Sequence replacements in an antibody Fv against human neudesin

The target was the cytochrome b5 heme-binding domain of human neudesin: VRLFTEEELARYGGEEEDQPIYLAVKGVVFDVTSGKEFYGRGAPYNALTGKDSTRGVAKMSLDPADLTHDTTGLTAKELEALDEVF

The starting Fv, with each chain numbered sequentially, was: VH: QVQLVQSGAEVKKPGASVKVSCKASGYTLTSRWINWVRQAPGQGLEWMGDIHAKSGETQYDKKFQGRVTMTRDTSISTAYMELSRLRSDDTAVYYCARLIFKLYTDLWPQVWGQGTTVTVSS VL: DIQMTQSPSFLSASVGDRVTITCRASQGVENRLAWYQQKPEKAPKRLIYAANLLDSGVPSRFSGSGSGTEFTLTISSLQPEDFATYYCQQDGDDIWTFGQGTKLEIK

Modelled complex:
Amino acid sequence: VRLFTEEELARYGGEEEDQPIYLAVKGVVFDVTSGKEFYGRGAPYNALTGKDSTRGVAKMSLDPADLTHDTTGLTAKELEALDEVF
Amino acid sequence: QVQLVQSGAEVKKPGASVKVSCKASGYTLTSRWINWVRQAPGQGLEWMGDIHAKSGETQYDKKFQGRVTMTRDTSISTAYMELSRLRSDDTAVYYCARLIFKLYTDLWPQVWGQGTTVTVSS
Amino acid sequence: DIQMTQSPSFLSASVGDRVTITCRASQGVENRLAWYQQKPEKAPKRLIYAANLLDSGVPSRFSGSGSGTEFTLTISSLQPEDFATYYCQQDGDDIWTFGQGTKLEIK
């Protein structure tokens, strides 16, 4: 398991074509490069990449305020949905 | 891909019960809730309730409380909706639906069954 | 309980027109709003979720906007295949509530 700082993870937000694309959920980093059509530069879910996007994944949200690890106020169904990631 | 395949059409008399099945097939992932929706001829969509596939926990819309029972059999990946004391206005197409999660692709797809027509007539 | 009200109930428009359907919630639902298209004798098809996110494979002429209590589905240039009934649906309280539907006829 490779550990990333926020600064390291931010490098993998799909800006560089030759770099993998990463996002984190509940502190676990996933390589989503195979989903470049959805996560790459200019793609629909790019906003989730290069950071811990736990809240956005749980809420199905790309709002800037939800692009964070903070799970405060999530419903039981939203929290449970995060378990499907693993 | 996940598909939801429902049981065949039913014709029932008033007062009877009907039990519709919804089988997940192919690769099983992992929306935990299965929703049931019905649609009477020429009418809109009406949510009936949902069931948690793993725990069996249910929520029913107030309109159907006391007449609807949702169950599941995890060993065969099948959810059931039973509606009792049928009336003619229960004639409808009944659908199951679930949200699935696909991290590496389109992320939050939704899958619907093909629908089951239930006709209640004397 | 949250009530969902769509307007209009019926809409007739020509190919190429811009069409707008609105949906109002009786209570705030944040972004927990989806739009569905349904053609005769078919299951509903989700077009938009989370108020403004387009489902995979849905043409870009469809768009959603709004938050809280007021939401809009827009078809920017109506096509013949867009003849259908459209529904909004909220799940902000972890149950599903549908609007009554909008039947779109193309002339």
């Amino acid at each position: 398991v490779r550990l990333f700082t926020e600064e390291e993870l931010a490098r993998y937000g799909g800006e560089e074509e030759d770099q993998p694309i990463y996002l984190a959920v509940k502190g676990v980093v996933f390589d989503v490069t195979s989903g470049k059509e959805f996560y790459g530069r200019g793609a629909p879910y790019n906003a989730l990449t290069g950071k811990d996007s736990t809240r956005g994944v749980a809420k199905m949200s790309l709002d800037p305020a939800d692009l964070t690890h903070d799970t405060t106020g999530l419903t039981a169904k939203e929290l449970e949905a995060l378990d499907e990631v693993f | 891909q996940v598909q939801l395949v429902q049981s065949g059409a039913e014709v029932k008399k008033p007062g009877a019960s009907v039990k519709v099945s919804c089988k997940a097939s192919g690769y099983t992932l992992t929306s935990r809730w299965i929703n049931w929706v019905r649609q009477a001829p020429g009418q809109g969509l009406e949510w009936m309730g949902d069931i948690h596939a793993k725990s069996g926990e249910t929520q029913y819309d107030k309109k159907f409380q006391g007449r609807v029972t949702m169950t599941r059999d995890t060993s065969i990946s099948t959810a059931y909706m039973e509606l009792s004391r049928l009336r003619s206005d229960d004639t409808a197409v009944y659908y199951c639906a679930r949200l699935i999660f696909k991290l590496y692709t389109d992320l939050w797809p939704q899958v619907w069954g093909q629908g089951t027509t239930v006709t209640v007539s004397s | 309980d949250i009530q969902m009200t769509q307007s209009p109930s019926f809409l007739s428009a020509s190919v190429g027109d811009r069409v707008t359907i609105t949906c109002r919630a009786s209570q705030g639902v944040e972004n927990r709003l989806a739009w569905y298209q349904q053609k005769p004798e078919k299951a509903p098809k989700r077009l938009i979720y989370a108020a403004n996110l387009l489902d995979s494979g849905v043409p870009s002429r469809f768009s959603g906007s709004g938050s809280g209590t007021e939401f809009t589905l827009t078809i920017s240039s109506l096509q013949p295949e867009d003849f259908a009934t459209y529904y909004c649906q909220q799940d902000g309280d972890d149950i599903w509530t549908f609007g009554q539907g909008t039947k779109l006829e193309i002339k």

All structures and binding outcomes described here came from computational prediction, and none was measured.

The first design combined heavy-chain S31->G and W33->R with light-chain L53->M, and it tied with the starting Fv in silico. R33 turned the tryptophan's hydrogen bond to target E80 into a salt bridge, but put a positive charge beside target K77, while heavy-chain H52 lost its hydrogen bond to E80. These effects may have cancelled. Light-chain M53 reached target Y45 as well as L62. The starting Fv remained the incumbent.

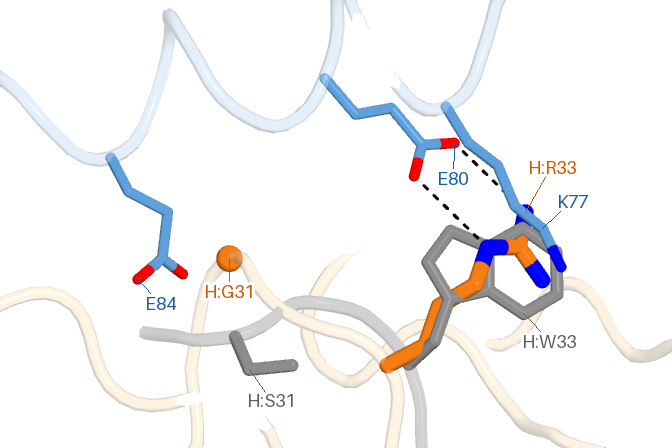
Heavy-chain W33->R and S31->G near target K77, E80 and E84, with old side chains gray, new ones orange and target residues blue. Only one of the repeated predictions is pictured each time, with dashes for its possible hydrogen bonds; the text follows the consensus of the predictions, so the two can differ.

Heavy-chain Y104->E with light-chain N31->K also came out level with the incumbent. The tyrosine had rested against target D31 and V32, whereas the glutamate only grazed S34, G35 and Y39. Light-chain K31 gained a salt bridge to target D63, possibly offsetting the lost packing.

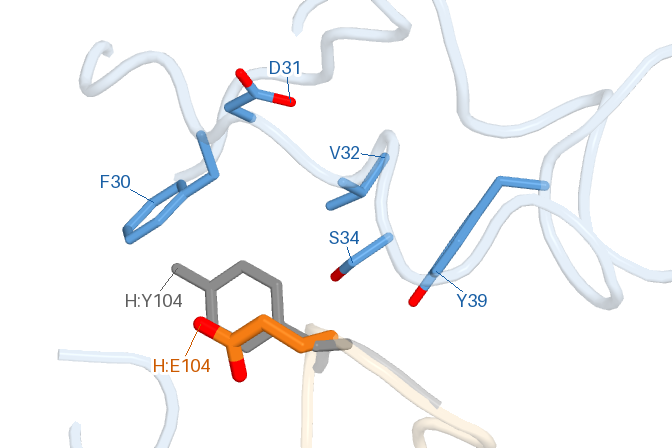
Heavy-chain Y104->E with target F30, D31, V32, S34 and Y39.

Next, heavy-chain S31->G, L99->Y and K102->D made no appreciable difference. Y99 lay against target M60 as the leucine had, position 31 stayed at the fringe of the interface, and neither residue at 102 made a lasting contact.

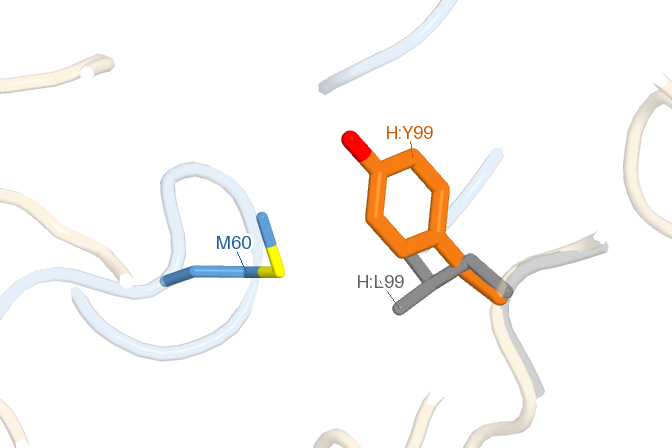
Heavy-chain L99->Y beside target M60.

Heavy-chain R32->K and Y104->I, together with light-chain D94->Y, underperformed the incumbent in silico. K32 gained a hydrogen bond to the backbone of target E80, and Y94 bonded to target E78 where the aspartate had bonded to T75. However, I104 only brushed target D31 and V32, and heavy-chain F101 and L103 lost their packing against target V57 and V32, respectively. A looser CDR-H3 may have outweighed the polar gains.

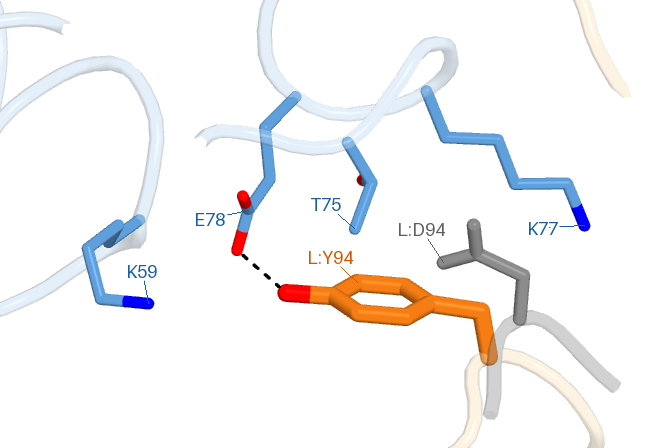
Light-chain D94->Y among target K59, T75, K77 and E78.

With heavy-chain S31->G, W33->R and Q110->M, the design slightly outperformed the incumbent in silico and took its place. R33 again lay along target K77 and formed a salt bridge to E80, a natural charge match for this acidic helix. G31 only skimmed the helix, and position 110 had no stable target contact before or after. The contacts do not clearly explain why this combination did better than the first design.

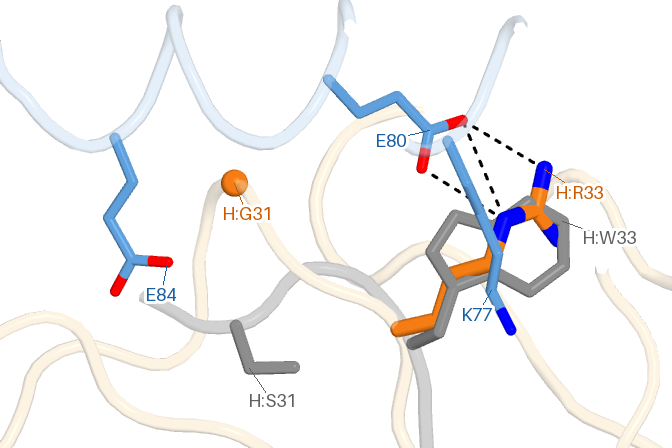
Heavy-chain W33->R and S31->G with target K77, E80 and E84.

On that new background, heavy-chain R33->Y, Y104->E and T105->V slightly underperformed in silico. Y33 reduced the salt bridge with target E80 to a hydrogen bond, and E104 gave up the contact with target V32. V105 settled against target F38, but that hydrophobic gain was apparently too little to compensate.

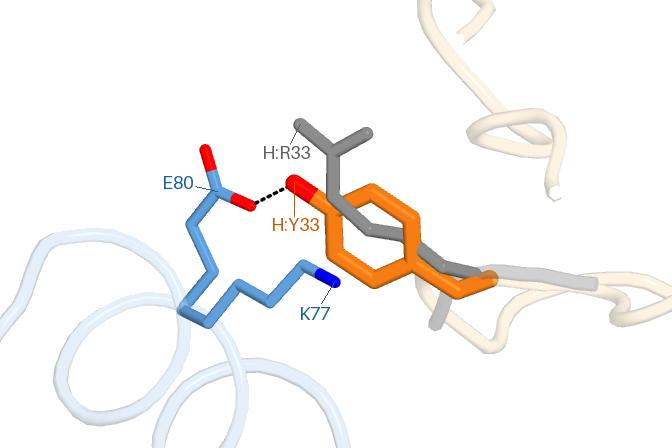
Heavy-chain R33->Y next to target K77 and E80.

A design carrying heavy-chain H52->R and A53->P plus light-chain G92->S underperformed the incumbent in silico. Where the histidine had leaned on target E80, R52 made a salt bridge, but it also approached the positive target K77. Heavy-chain R33 lost its own bridge to E80, suggesting that the arginines competed. Neither P53 nor S92 engaged the target, although either could have altered loop shape.

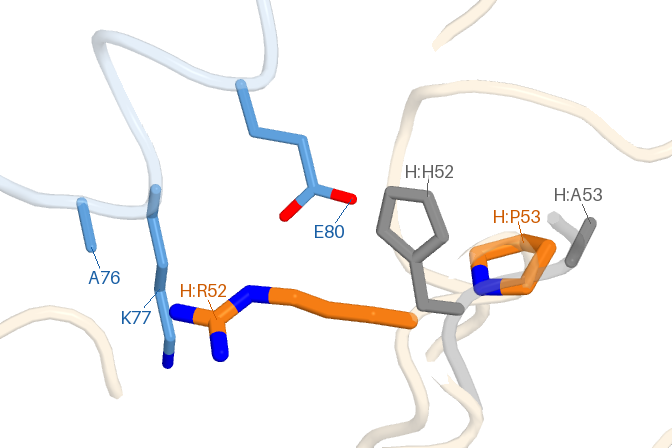
Heavy-chain H52->R and A53->P near target A76, K77 and E80.

Heavy-chain H52->R, this time with K102->D and T105->V, roughly matched the incumbent and was not kept. R52 bridged to target E80 and D83 without displacing heavy-chain R33. D102 made no lasting contact, and V105 only grazed target F38, like the threonine. Extra salt bridges thus brought no evident benefit in this combination.

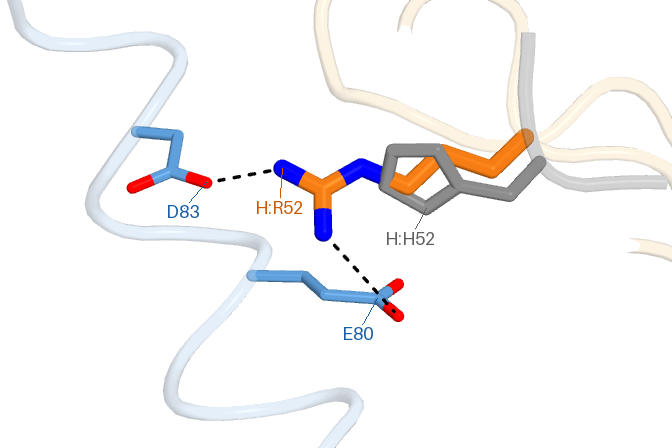
Heavy-chain H52->R with target E80 and D83.

The heavy-chain replacements T30->S, R32->P and H52->N produced another tie, leaving the incumbent in place. P32 still touched target E84 but lacked the arginine's salt bridge and its contact with target A81. N52 hydrogen-bonded to target E80, and S30 lost a marginal contact. A new backbone hydrogen bond from heavy-chain F101 to target E84 may have helped balance the losses.

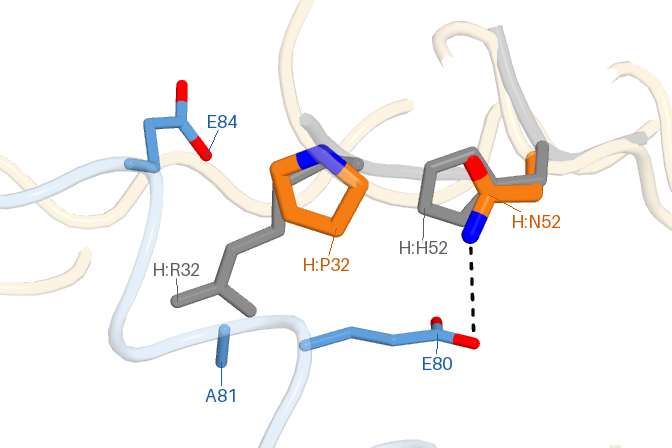
Heavy-chain R32->P and H52->N alongside target E80, A81 and E84.

Pairing heavy-chain Y104->L with light-chain S56->V gave a design that underperformed in silico. L104 kept the contact with target V32, while V56 moved against target F38 and heavy-chain D106 lost its contact there. The contacts offer no clear cause, though the missing aromatic ring and the rearrangement around F38 are both candidates.

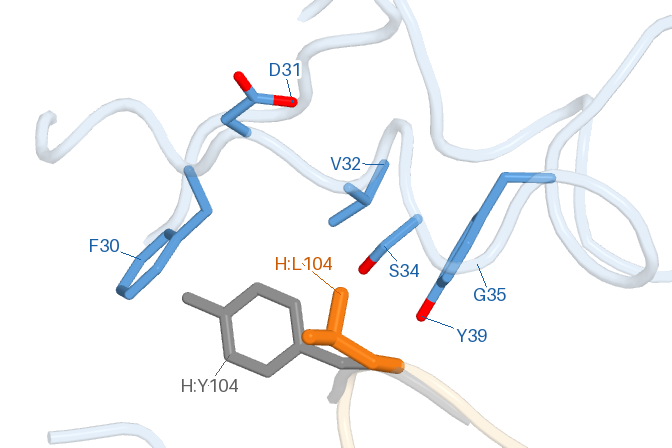
Heavy-chain Y104->L with target F30, D31, V32, S34, G35 and Y39.

Heavy-chain L99->V with light-chain N31->W and D94->W likewise underperformed the incumbent in silico. W31 spread over target K59, M60 and S61, but the shorter V99 scarcely reached M60. W94 covered target T75, K77 and E78 without the aspartate's hydrogen bonds. Salt bridges from heavy-chain D50 to target K77 and from light-chain E30 to target K59 also disappeared, so bulk was probably a poor substitute for polar pairing around these lysines.

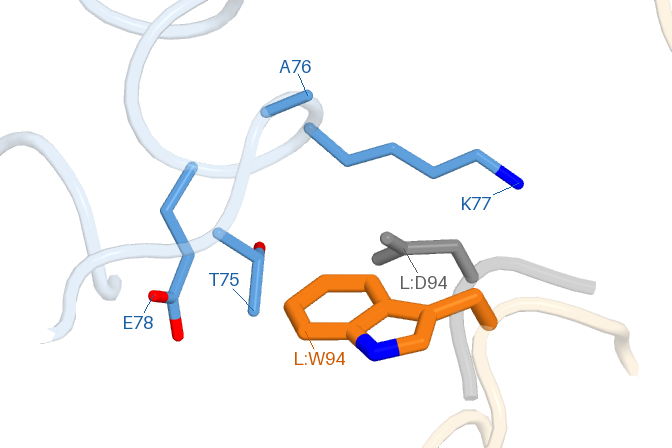
Light-chain D94->W beside target T75, A76, K77 and E78.

The next design, heavy-chain F101->Y and Y104->E with light-chain N31->K, underperformed in silico. Y101 kept target V57 and E84 but exchanged V85 for A81. As before, E104 lost target V32 and K31 bridged to target D63. That pair had been neutral on the starting Fv, which casts suspicion on Y101, whose hydroxyl may sit poorly near the target's valines.

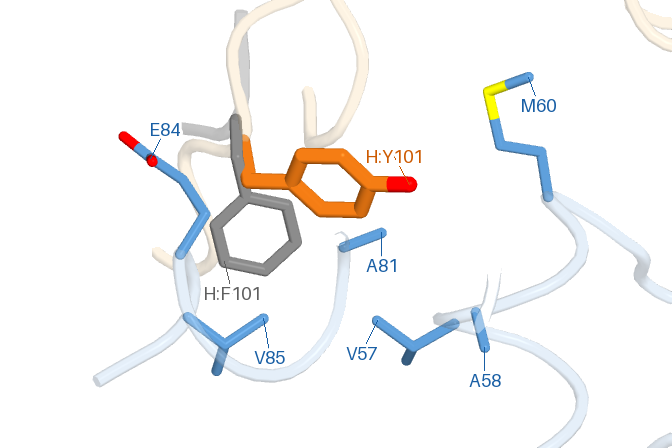
Heavy-chain F101->Y among target V57, A58, M60, A81, E84 and V85.

Heavy-chain F101->I and L103->V outperformed the incumbent in silico, and both were carried forward. I101 nestled against target A81 and V85, where the phenylalanine had met V57, E84 and V85. V103 let go of target V32 but kept F30 and the backbone hydrogen bond to Y39. Heavy-chain Y104 shifted onto target F30 and D31, and heavy-chain W108 gained target L48. The smaller branched side chains may have let the loop seat better, although neither was tested alone.

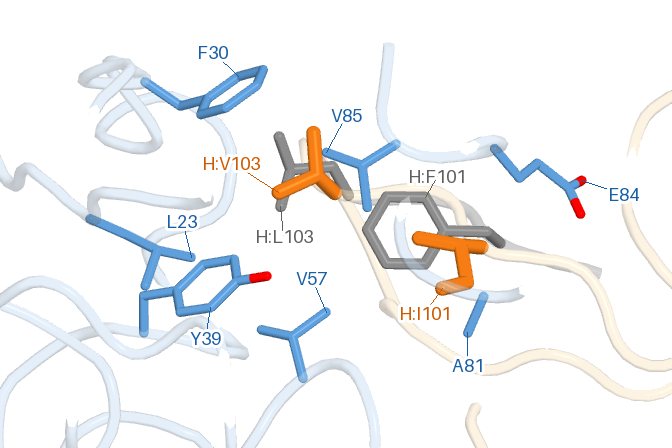
Heavy-chain L103->V and F101->I with target L23, F30, Y39, V57, A81, E84 and V85.

Against this incumbent, heavy-chain T30->E and W108->S underperformed by a wide margin in silico. The tryptophan had spanned target Y45, L48, V57 and M60 and hydrogen-bonded to the V57 backbone, whereas serine retained only M60. Vacating that hydrophobic patch was the likeliest cause. E30 lost the threonine's faint contact with target E84, and its charge near the acidic helix may also have contributed.

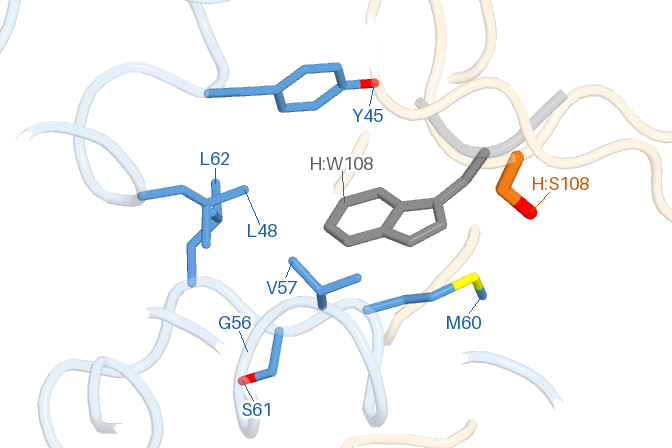
Heavy-chain W108->S with target Y45, L48, V57, M60 and their neighbours.

Heavy-chain L99->Y, K102->D and Y104->F together outperformed the incumbent in silico and replaced it. Y99 left target M60 and only brushed E84, D102 still had no stable partner, and F104 kept target F30 while dropping D31. Heavy-chain R32 regained its salt bridge to target E84. The first two replacements had appeared in an earlier tie, hinting that phenylalanine suited the nonpolar surface at F30. The background had changed, however, and the contacts explain the gain only partly.

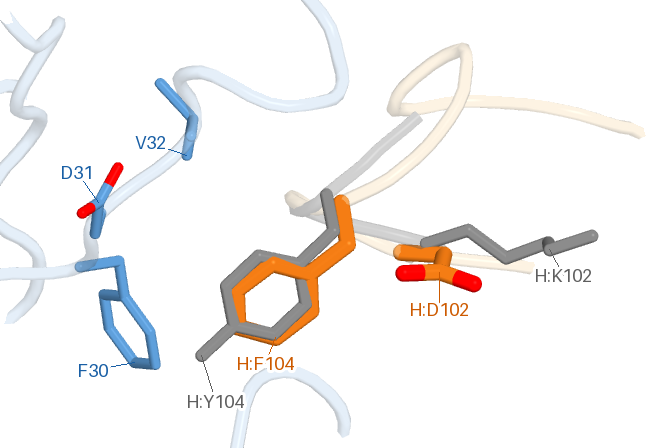
Heavy-chain Y104->F and K102->D near target F30, D31 and V32.

Heavy-chain I101->Y with light-chain D94->E greatly underperformed the incumbent in silico. In the incumbent, I101 contacted target V57, A81 and V85 and made a backbone hydrogen bond to E84. Y101 touched A81 and E84 but lost both valines and that bond, and heavy-chain Y27 and R98 lost their polar links to E84. Light-chain E94 added hydrogen bonds around target T75 to K77, so the disruption at 101 seems the more probable cause.

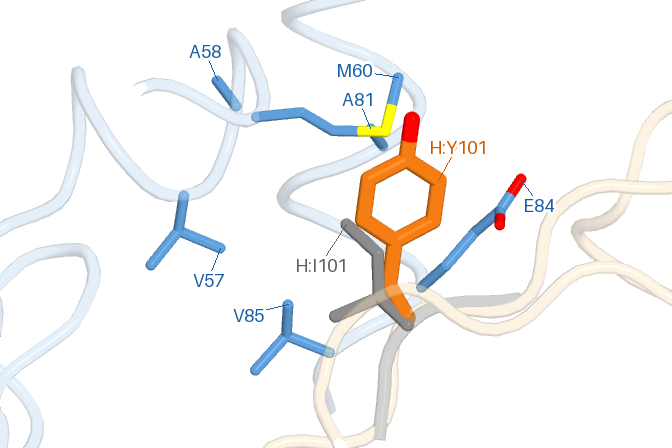
Heavy-chain I101->Y among target V57, A58, M60, A81, E84 and V85.

The best design overall carried heavy-chain S31->G, W33->R, L99->Y, F101->I, K102->D, L103->V, Y104->F and Q110->M, with the light chain unchanged. It far outperformed the starting Fv in silico, and its interface was predicted with confidence. Its sequence was: VH: QVQLVQSGAEVKKPGASVKVSCKASGYTLTGRRINWVRQAPGQGLEWMGDIHAKSGETQYDKKFQGRVTMTRDTSISTAYMELSRLRSDDTAVYYCARYIIDVFTDLWPMVWGQGTTVTVSS VL: DIQMTQSPSFLSASVGDRVTITCRASQGVENRLAWYQQKPEKAPKRLIYAANLLDSGVPSRFSGSGSGTEFTLTISSLQPEDFATYYCQQDGDDIWTFGQGTKLEIK

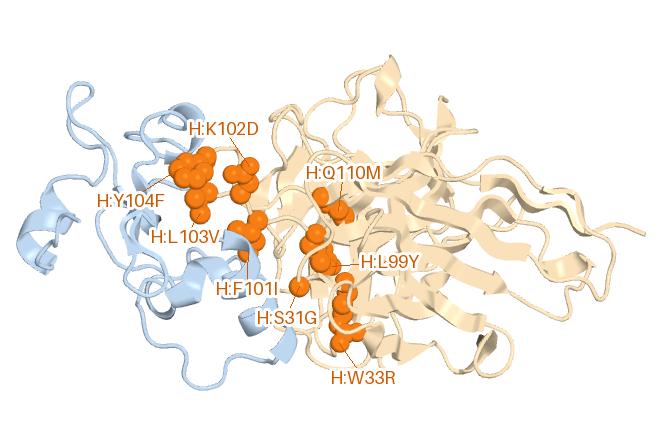
The whole final complex, with the target pale blue, the binder pale orange and side chains that differ from the start shown as orange spheres.

For this target, the predictions favored a hydrophobic CDR-H3. That meant a large aromatic at heavy-chain 108 over target Y45, L48, V57 and M60, with compact branched residues at heavy-chain 101, facing target V57, A81 and V85, and at 103, facing target F30. They also leaned toward an aromatic at heavy-chain 104. Around this core they favored complementary charges: heavy-chain R32, R33 and R98 toward target E80 and E84, and heavy-chain D50 toward target K77, which light-chain D94 also held through its backbone. The changes to avoid, all judged in combination with others, were shrinking heavy-chain W108, placing tyrosine at heavy-chain 101, using leucine or isoleucine at heavy-chain 104, and replacing light-chain D94 with something larger. Added salt bridges at the rim did not reliably improve predicted binding.